Researcher: What surface does the binder cover on this DUF4123 domain-containing protein from Pseudomonas umsongensis? The starting design is a 67-residue minibinder.

Target: MLELPPLPDDLPWSLSAYLLLDGVSAANLAHRLHRWDNPVYCLYQGTRWHELADISPCLVTLKGAGDSLLAYFQEHAALEWGYLLFSEADALTLCKHWRRLLSVEQAEGVEVMPRIADPAVMHQLFHLAAQDNSARWFGPVAHVCLPDGVAGIWRQHTRLDHARAESQAYRLTDQELTALGEVEFRT

Starting binder: RLSRDFMLRILKALKEFYRDNEEFVEMLDELEELIKNNGDEDEVVEAFKDLLKRVPFYYVVDNDERR

In silico complex, binder last:
């Protein structure tokens, strides 16, 4: 685990800012987050996945660059609890976007649940989508900033203007499956 | 609420997907035994989450076997 530098100074704080936090890795964080009154959507709640609420990814609305919850997240960024999202869209619109992605198809139609709040997983998926000029995984999200606690850096990805929209149920591509293989058994 | 039965179903699907990785399958088998035998709910859930951190996705088995 490497300490990360301060957040990049080129982040688009003119947009609404959010954290997507991983209920698998951030259990102690979720308990401590009750100290703050930031709005939270537990993404599994109200879906067929509601029984998994204890490990749910959670979308948290930030008050801006000076948010004390953000400062706390930065202090522990090497633990990879989640990542920053920037969007013109509101929390409900983002919640709908992420709820469509809670399960996707693997090859041969097998349904899987990607760990969409894990920075290592989503770095791979956002990277490929950005390279392909696709709104895939991004949806209404304009920019993401993700900690990499192994490399000790912040990674950024931007959805390009005019990126190709995704209008159907997602199926993981062979390229995505290969990329996700790079993060298997990472620790 | 995450139940032990639900945890075991997820592990079963992971074992099928990772069946060619003997080391990981052995870890899944050990975790299954811990889930079945350990009376401490917090310890069981924490061990389950520690296992899930190792994989980029997990399966939810369609459960028609809750009989």
């Amino acid at each position: 685990m490497l300490e990360l530098p301060p957040l990049p100074d080129d982040l688009p704080w003119s947009l609404s800012a959010y954290l997507l936090l991983d209920g698998v890795s951030a259990a102690n964080l979720a308990h401590r987050l009750h100290r703050w009154d930031n709005p939270v959507y537990c993404l599994y709640q109200g879906t067929r996945w509601h029984e998994l609420a204890d490990i749910s990814p959670c979308l948290v609305t930030l008050k801006g660059a000076g948010d004390s919850l953000l400062a706390y997240f930065q202090e522990h960024a090497a633990l990879e609890w989640g990542y920053l999202l920037f969007s013109e869209a509101d929390a409900l619109t983002l919640c709908k976007h992420w709820r469509r992605l809670l399960s996707v198809e693997q090859a041969e139609g097998v349904e899987v649940m990607p760990r969409i709040a894990d920075p290592a997983v989503m770095h791979q998926l956002f990277h490929l989508a950005a390279q392909d000029n696709s709104a895939r995984w991004f949806g209404p999200v304009a920019h993401v900033c993700l900690p990499d606690g192994v490399a000790g850096i912040w990674r950024q990805h931007t959805r390009l203007d005019h990126a190709r929209a995704e209008s159907q149920a997602y199926r993981l591509t062979d390229q995505e499956l290969t990329a996700l293989g790079e993060v298997e058994f990472r620790t | 609420r995450l139940s032990r039965d639900f945890m075991l179903r997820i592990l079963k699907a992971l074992k099928e997907f990772y069946r060619d990785n003997e080391e990981f399958v052995e870890m899944l088998d050990e975790l299954e035994e811990l889930i079945k035998n350990n009376g401490d709910e917090d310890e069981v859930v924490e061990a389950f989450k520690d296992l899930l951190k190792r994989v980029p996705f997990y399966y939810v088995v369609d459960n028609d076997e809750r009989r």

Modeller: It covers target loops around Val24, Asp54 and Arg115, a strand through Met113, and the region from Leu180 to Phe185. The binder meets these with three helices, its N-terminus and a C-terminal tail. Every structure and binding outcome here is computed, and none is measured.

Researcher: With the start as the current lead, do tyrosine in place of Phe17 and valine in place of Leu52 leave affinity intact?

Modeller: Yes, predicted affinity holds, and the lead stays. In binder helix 1, Tyr17 adds a hydrogen bond to target Gln106. In helix 3, Val52 still rests against target Val24 but loses its backbone bond to Arg115. The gain and loss may cancel.

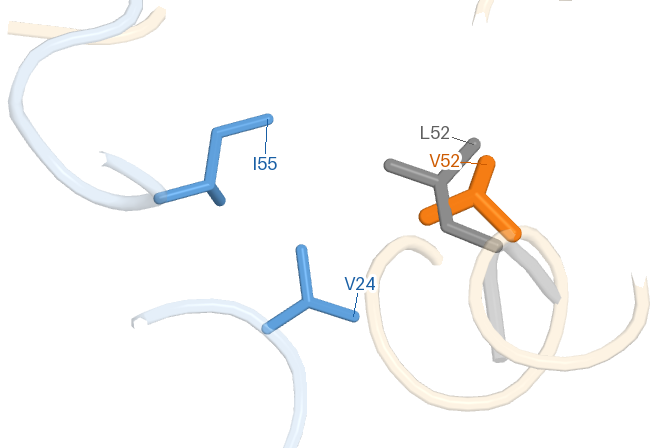
Valine in place of binder Leu52, near target Val24 and Ile55, with the old side chain gray, the new orange and target residues blue. Here and below, any dashes link polar atoms that lie close in one sampled model; the text follows the consensus of the predictions, so the two can differ.

Researcher: Does it hurt or help to put glutamate in place of Arg1, valine in place of Ile10, leucine in place of Phe17 and isoleucine in place of Phe57?

Modeller: It hurts predicted binding. A salt bridge with target Asp54 becomes a meeting of like charges. Val10 and Leu17 in helix 1 hardly reach the target, and Ile57 in the tail gains target Met113 but loses Leu180. Repulsion and reduced packing could both contribute.

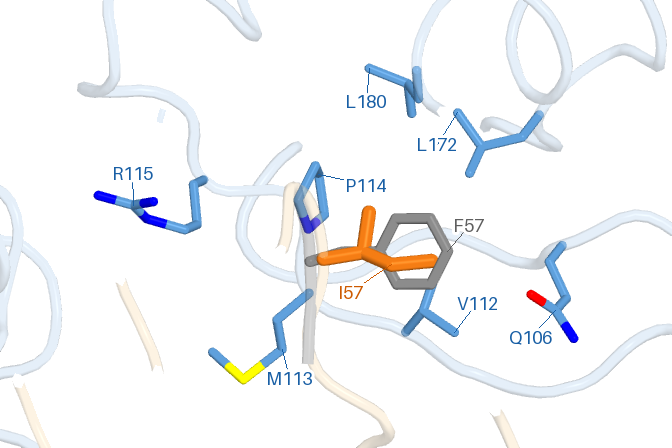
Isoleucine in place of binder Phe57, near target Val112, Met113, Pro114 and Leu180.

Researcher: Would a mutant with asparagine in place of Lys49 and isoleucine in place of Pro56 bind better or worse than the current lead?

Modeller: Far worse, by prediction, with no reliable placement on the target. In the lead, Lys49 in helix 3 bonds to the target's Gly23 backbone, while Pro56 in the tail pairs backbones with Arg115 and lies against Leu180. Asparagine may be too short or isoleucine too bulky.

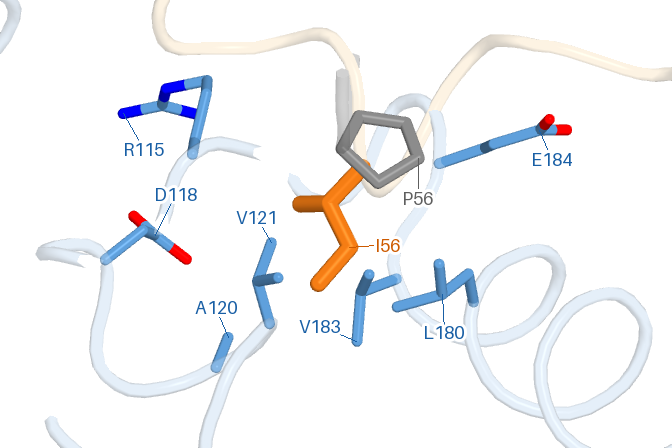
Isoleucine in place of binder Pro56, laid onto the earlier pose near target Arg115, Leu180 and Glu184.

Researcher: Do tyrosine in place of Arg1 and asparagine in place of Pro56 weaken or strengthen binding?

Modeller: They sharply weaken it in the model. Tyr1 gives up the salt bridge to target Asp54. Asn56 keeps the backbone bond to Arg115 but shifts toward Val121 and Val183, and binder Tyr18 loses its hydrogen bond to target Glu184. Neither edit can be blamed alone.

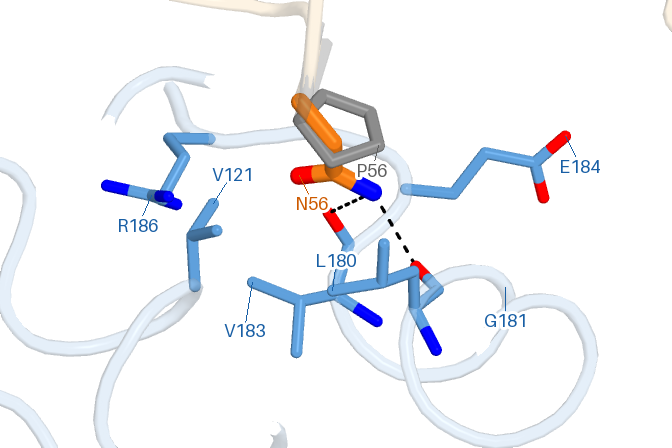
Asparagine in place of binder Pro56, near target Val121, Leu180 and Val183.

Researcher: Does affinity survive tyrosine in place of Leu52 and glycine in place of Arg54?

Modeller: No, predicted affinity drops steeply, and the binding position becomes uncertain. These helix 3 residues originally meet target Val24 and Phe185, respectively. Tyrosine may crowd the first site, while glycine removes side-chain packing at the second and could loosen the helix.

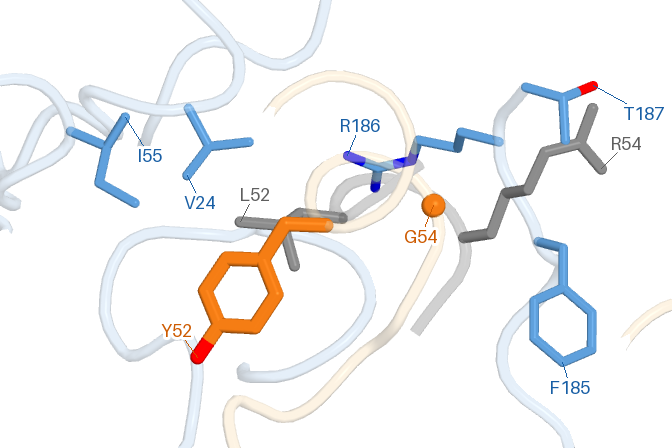
Tyrosine in place of binder Leu52 and glycine in place of Arg54, near target Val24 and Phe185.

Researcher: Do lysine in place of Arg1 and leucine in place of Phe24 hurt or help?

Modeller: They are predicted to hurt badly. Lys1 keeps the charge but not the salt bridge to target Asp54. Leu24 in helix 2 still meets target Phe185. Binder Leu2, Phe6 and Lys49 lose contacts while Val60 gains some, which doesn't readily explain so large a drop.

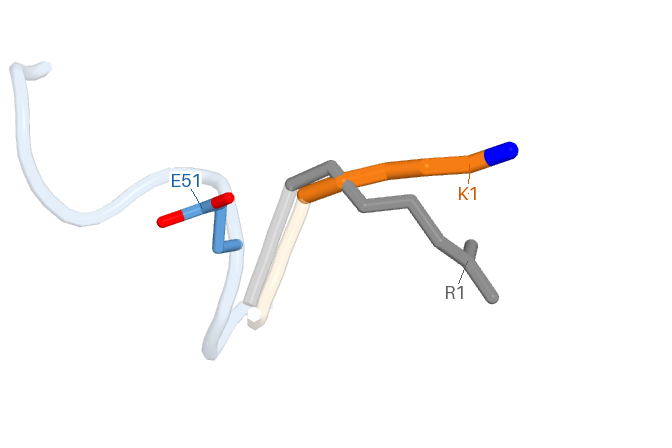
Lysine in place of binder Arg1, near target Glu51, with the old binder laid onto the new pose.

Researcher: Is binding better or worse with methionine in place of Phe17 and phenylalanine in place of Tyr58?

Modeller: Better, in the prediction, so this becomes the current lead. Met17 only grazes target Gln106. In the tail, Phe58 loses the hydrogen bond to target Tyr44 and contact with Ile55, but stays against Met113 and Arg115. A nonpolar ring may suit that site, though the contacts show no obvious gain.

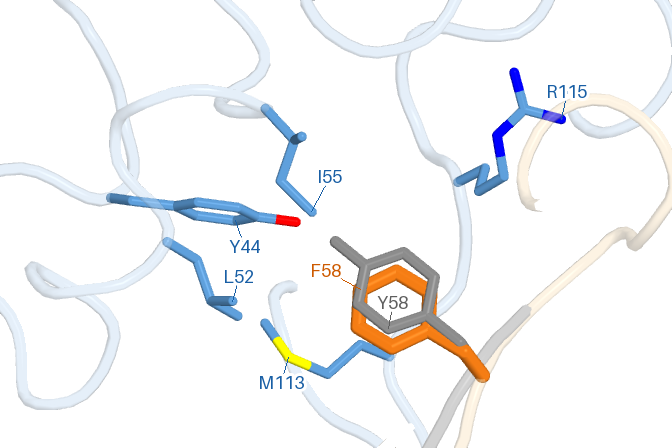
Phenylalanine in place of binder Tyr58, near target Tyr44, Met113 and Arg115.

Researcher: Do aspartate in place of Glu46 and arginine in place of Pro56 weaken or strengthen binding?

Modeller: They greatly weaken predicted binding. Glu46 in helix 3 had only brushed target Ala27, so Arg56 is the likelier cause. It loses the backbone bond to target Arg115, and nearby binder residues lose theirs to Arg115 and Phe185. A long side chain may pry this stretch away.

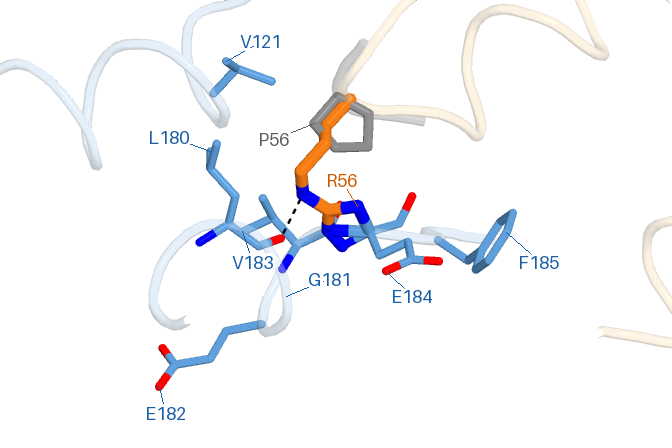
Arginine in place of binder Pro56, near target Leu180, Val183 and Glu184.

Researcher: Do methionine in place of Leu2 and glutamine in place of Arg67 leave affinity intact?

Modeller: Yes, expected affinity is about the same, and the lead stays. Near the N-terminus, Met2 trades target Asp54 for Glu51, Leu52 and Ile55. At the tail's tip, Gln67 removes a like-charge approach to target Arg48, with no evident net benefit.

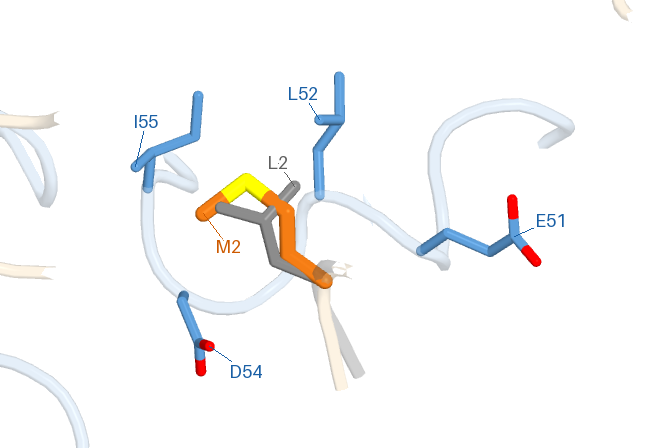
Methionine in place of binder Leu2, near target Glu51, Leu52, Asp54 and Ile55.

Researcher: Do isoleucine in place of Phe6 and lysine in place of Arg54 hurt or help?

Modeller: They help predicted binding, and both carry forward. Ile6 in helix 1 keeps contact with target Glu51 but leaves target Leu52. Lys54, like arginine, lays a long side chain against target Phe185 and pairs backbones with it. These contacts don't account for the improvement.

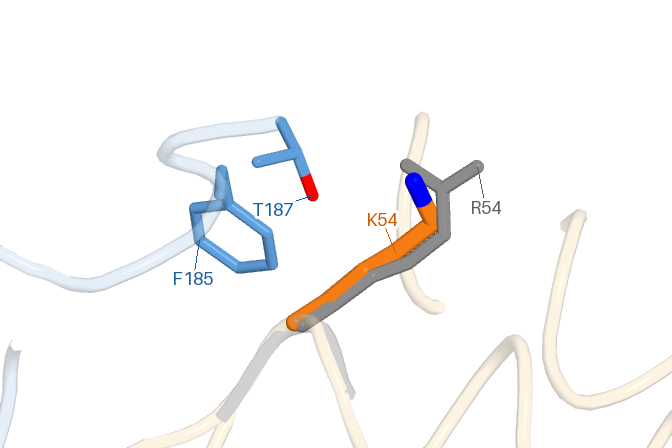
Lysine in place of binder Arg54, near target Phe185 and Thr187.

Researcher: Would isoleucine in place of Leu2, arginine in place of Lys49, alanine in place of Tyr59 and tyrosine in place of Asp62 bind better or worse?

Modeller: The model says better, making this the current lead. Ile2 keeps leucine's contacts. Arg49 bonds to the target's Val24 backbone instead of Gly23 and Asp54, and also reaches Ala27. In the tail, Ala59 gives up target Val110, and Tyr62 skims Trp49. Arginine's reach may help, but the four share the credit.

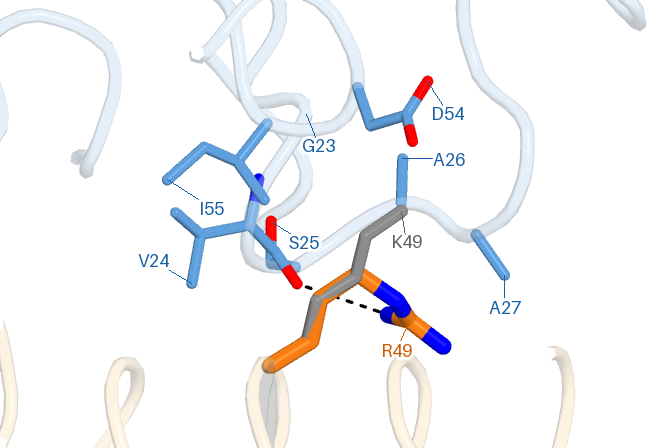
Arginine in place of binder Lys49, near target Val24, Ala27 and Ile55.

Researcher: Do asparagine in place of Tyr18 and lysine in place of Phe58 weaken or strengthen binding?

Modeller: Computed binding weakens greatly. In helix 1, Asn18 loses tyrosine's hydrogen bond to target Glu184 and its packing against Phe185. Lys58 finds target Tyr44 and Ile55 but leaves the side chains of Leu52, Met113 and Arg115. Both rings probably supplied useful buried surface.

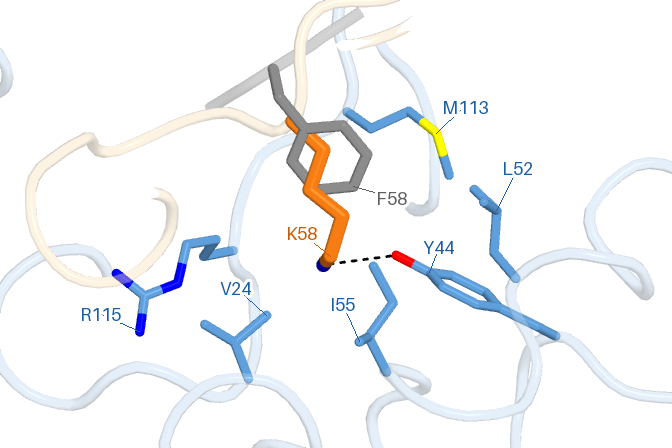
Lysine in place of binder Phe58, near target Tyr44, Ile55, Met113 and Arg115.

Researcher: Is affinity intact with leucine in place of Ile6, leucine in place of Arg49, serine in place of Pro56 and methionine in place of Phe57?

Modeller: Yes, it is predicted to hold, so the lead stays. Leu49 and Met57 touch less of the target, but Leu6 reaches target Leu52 and binder Arg9 gains a salt bridge to Glu51. Ser56 preserves proline's contacts and adds hydrogen bonds to target Glu184, suggesting that a small residue can fit there.

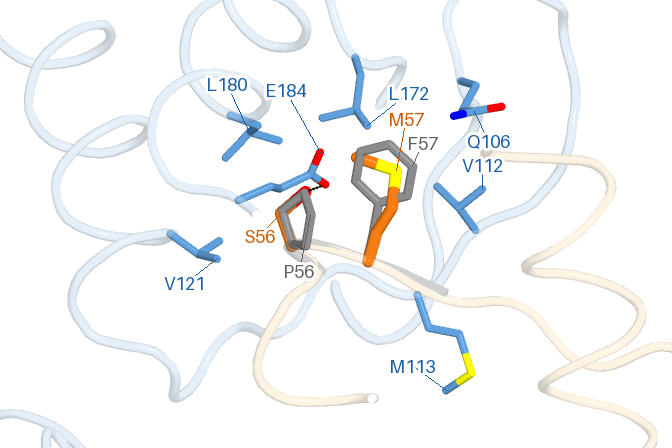
Serine in place of binder Pro56 and methionine in place of Phe57, near target Val112, Leu172, Leu180 and Glu184.

Researcher: Do phenylalanine in place of Tyr18, isoleucine in place of Lys53, tyrosine in place of Phe57 and histidine in place of Phe58 hurt or help?

Modeller: They hurt in the prediction. Phe18 cannot hydrogen bond to target Glu184, while Ile53 in helix 3 keeps lysine's contacts. Tyr57 bonds to target Gln106 but leaves Leu172 and Leu177, and His58 no longer presses against Leu52 or Arg115. More polar rings may suit these largely greasy sites poorly.

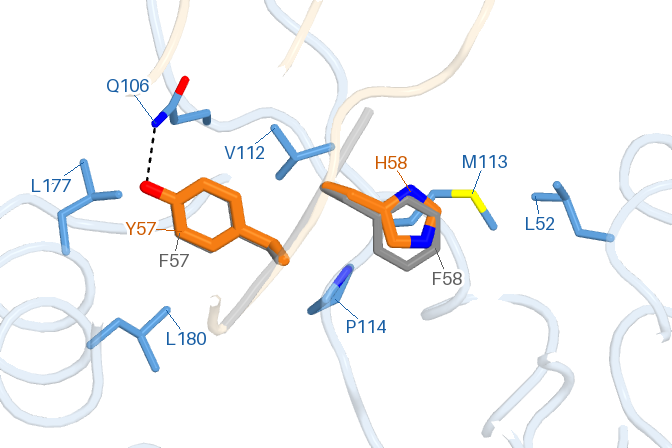
Tyrosine in place of binder Phe57 and histidine in place of Phe58, near target Gln106, Val112, Met113 and Leu180.

Researcher: Is a mutant with glycine in place of Arg1 and proline in place of Val61 better or worse?

Modeller: Neither; predicted binding is similar, and the lead stays. Arg1 now only leans on target Asp54 without a salt bridge, so glycine may have little to lose. Tail position 61 has no lasting target contact either way.

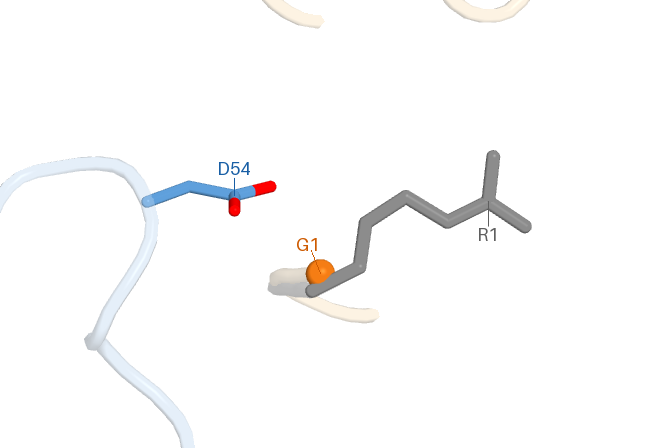
Glycine in place of binder Arg1, near target Asp54.

Researcher: Do valine in place of Phe24 and glutamate in place of Leu52 weaken or strengthen binding?

Modeller: They weaken modelled binding severely, and the binder sits differently. Its Val24 no longer reaches target Phe185. Glu52 leaves target Val24 and Arg115 and bonds to Gln106 instead, plausibly because a charge is unwelcome at the original nonpolar contact.

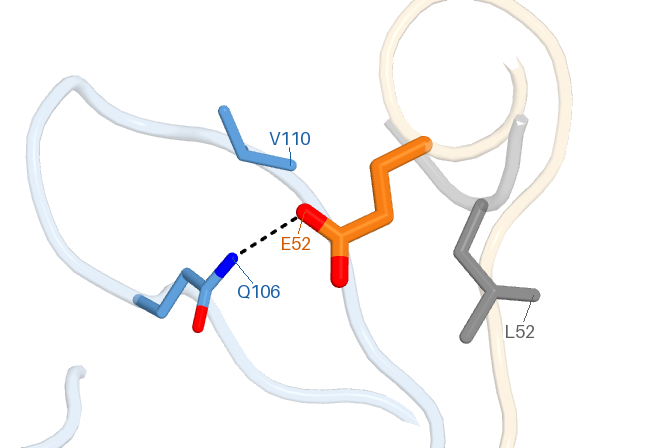
Glutamate in place of binder Leu52, near target Gln106 and Val110, with the old binder laid onto the new pose.

Researcher: Do glycine in place of Arg1, lysine in place of Glu16, arginine in place of Asn21 and leucine in place of Phe24 leave affinity intact?

Modeller: Yes, predicted affinity is steady, and the lead stays. Gly1 just brushes target Asp54, and Lys16 in helix 1 stays off the interface. Arg21, in the following loop, gains a salt bridge to target Glu184. Leu24 still meets target Phe185, so leucine is tolerable in this combination.

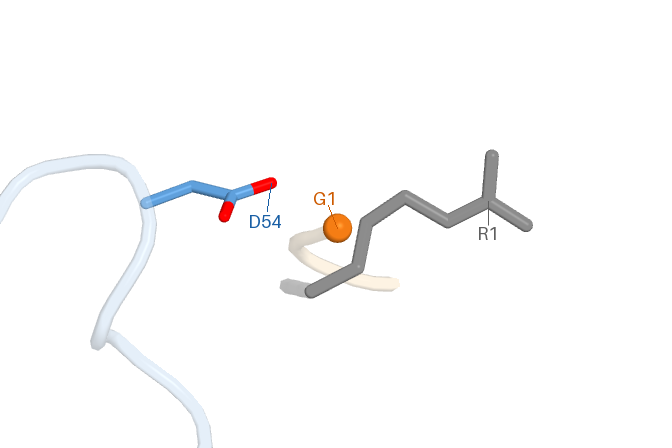
Glycine in place of binder Arg1, near target Asp54.

Researcher: Which design is best overall?

Modeller: The current lead, carrying Ile2, Ile6, Met17, Arg49, Lys54, Phe58, Ala59 and Tyr62. It is predicted to bind far better than the start, with a confidently modelled interface.

Final binder: RISRDIMLRILKALKEMYRDNEEFVEMLDELEELIKNNGDEDEVVEAFRDLLKKVPFFAVVYNDERR

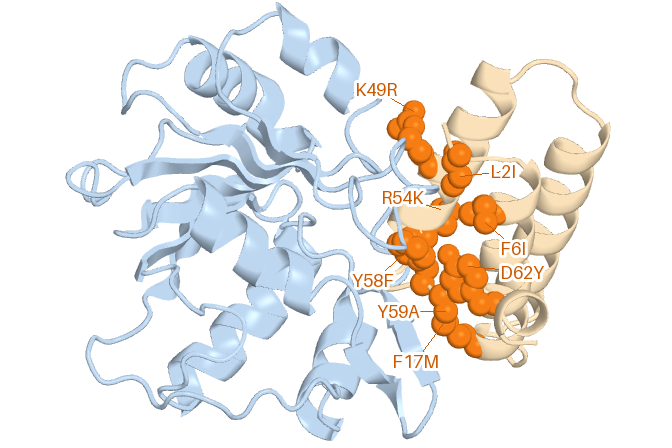
The final complex, with the target pale blue, the binder pale orange and side chains changed from the start as orange spheres.

Researcher: What does this target want from a binder?

Modeller: The predictions favor binder residues 52 to 58 lying close enough to make backbone hydrogen bonds with target Met113, Arg115 and Phe185. They favor an aliphatic residue at 52 against target Val24, lysine or arginine at 54, and proline or perhaps serine at 56. Phenylalanine suits 57, among target Val112, Leu172, Leu177 and Leu180, and also 58, against Met113.

Around that core, they favor Arg49 reaching the target's Val24 loop, Tyr18 bonding to Glu184, a sizeable hydrophobic residue at 24 against Phe185, and aliphatic residues at 2 and 6. Predicted binding falls in mutants with isoleucine, asparagine or arginine at 56, tyrosine or glutamate at 52, glycine at 54, lysine or histidine at 58, or no tyrosine at 18. Those are the choices to avoid, with the caution that each came alongside other edits.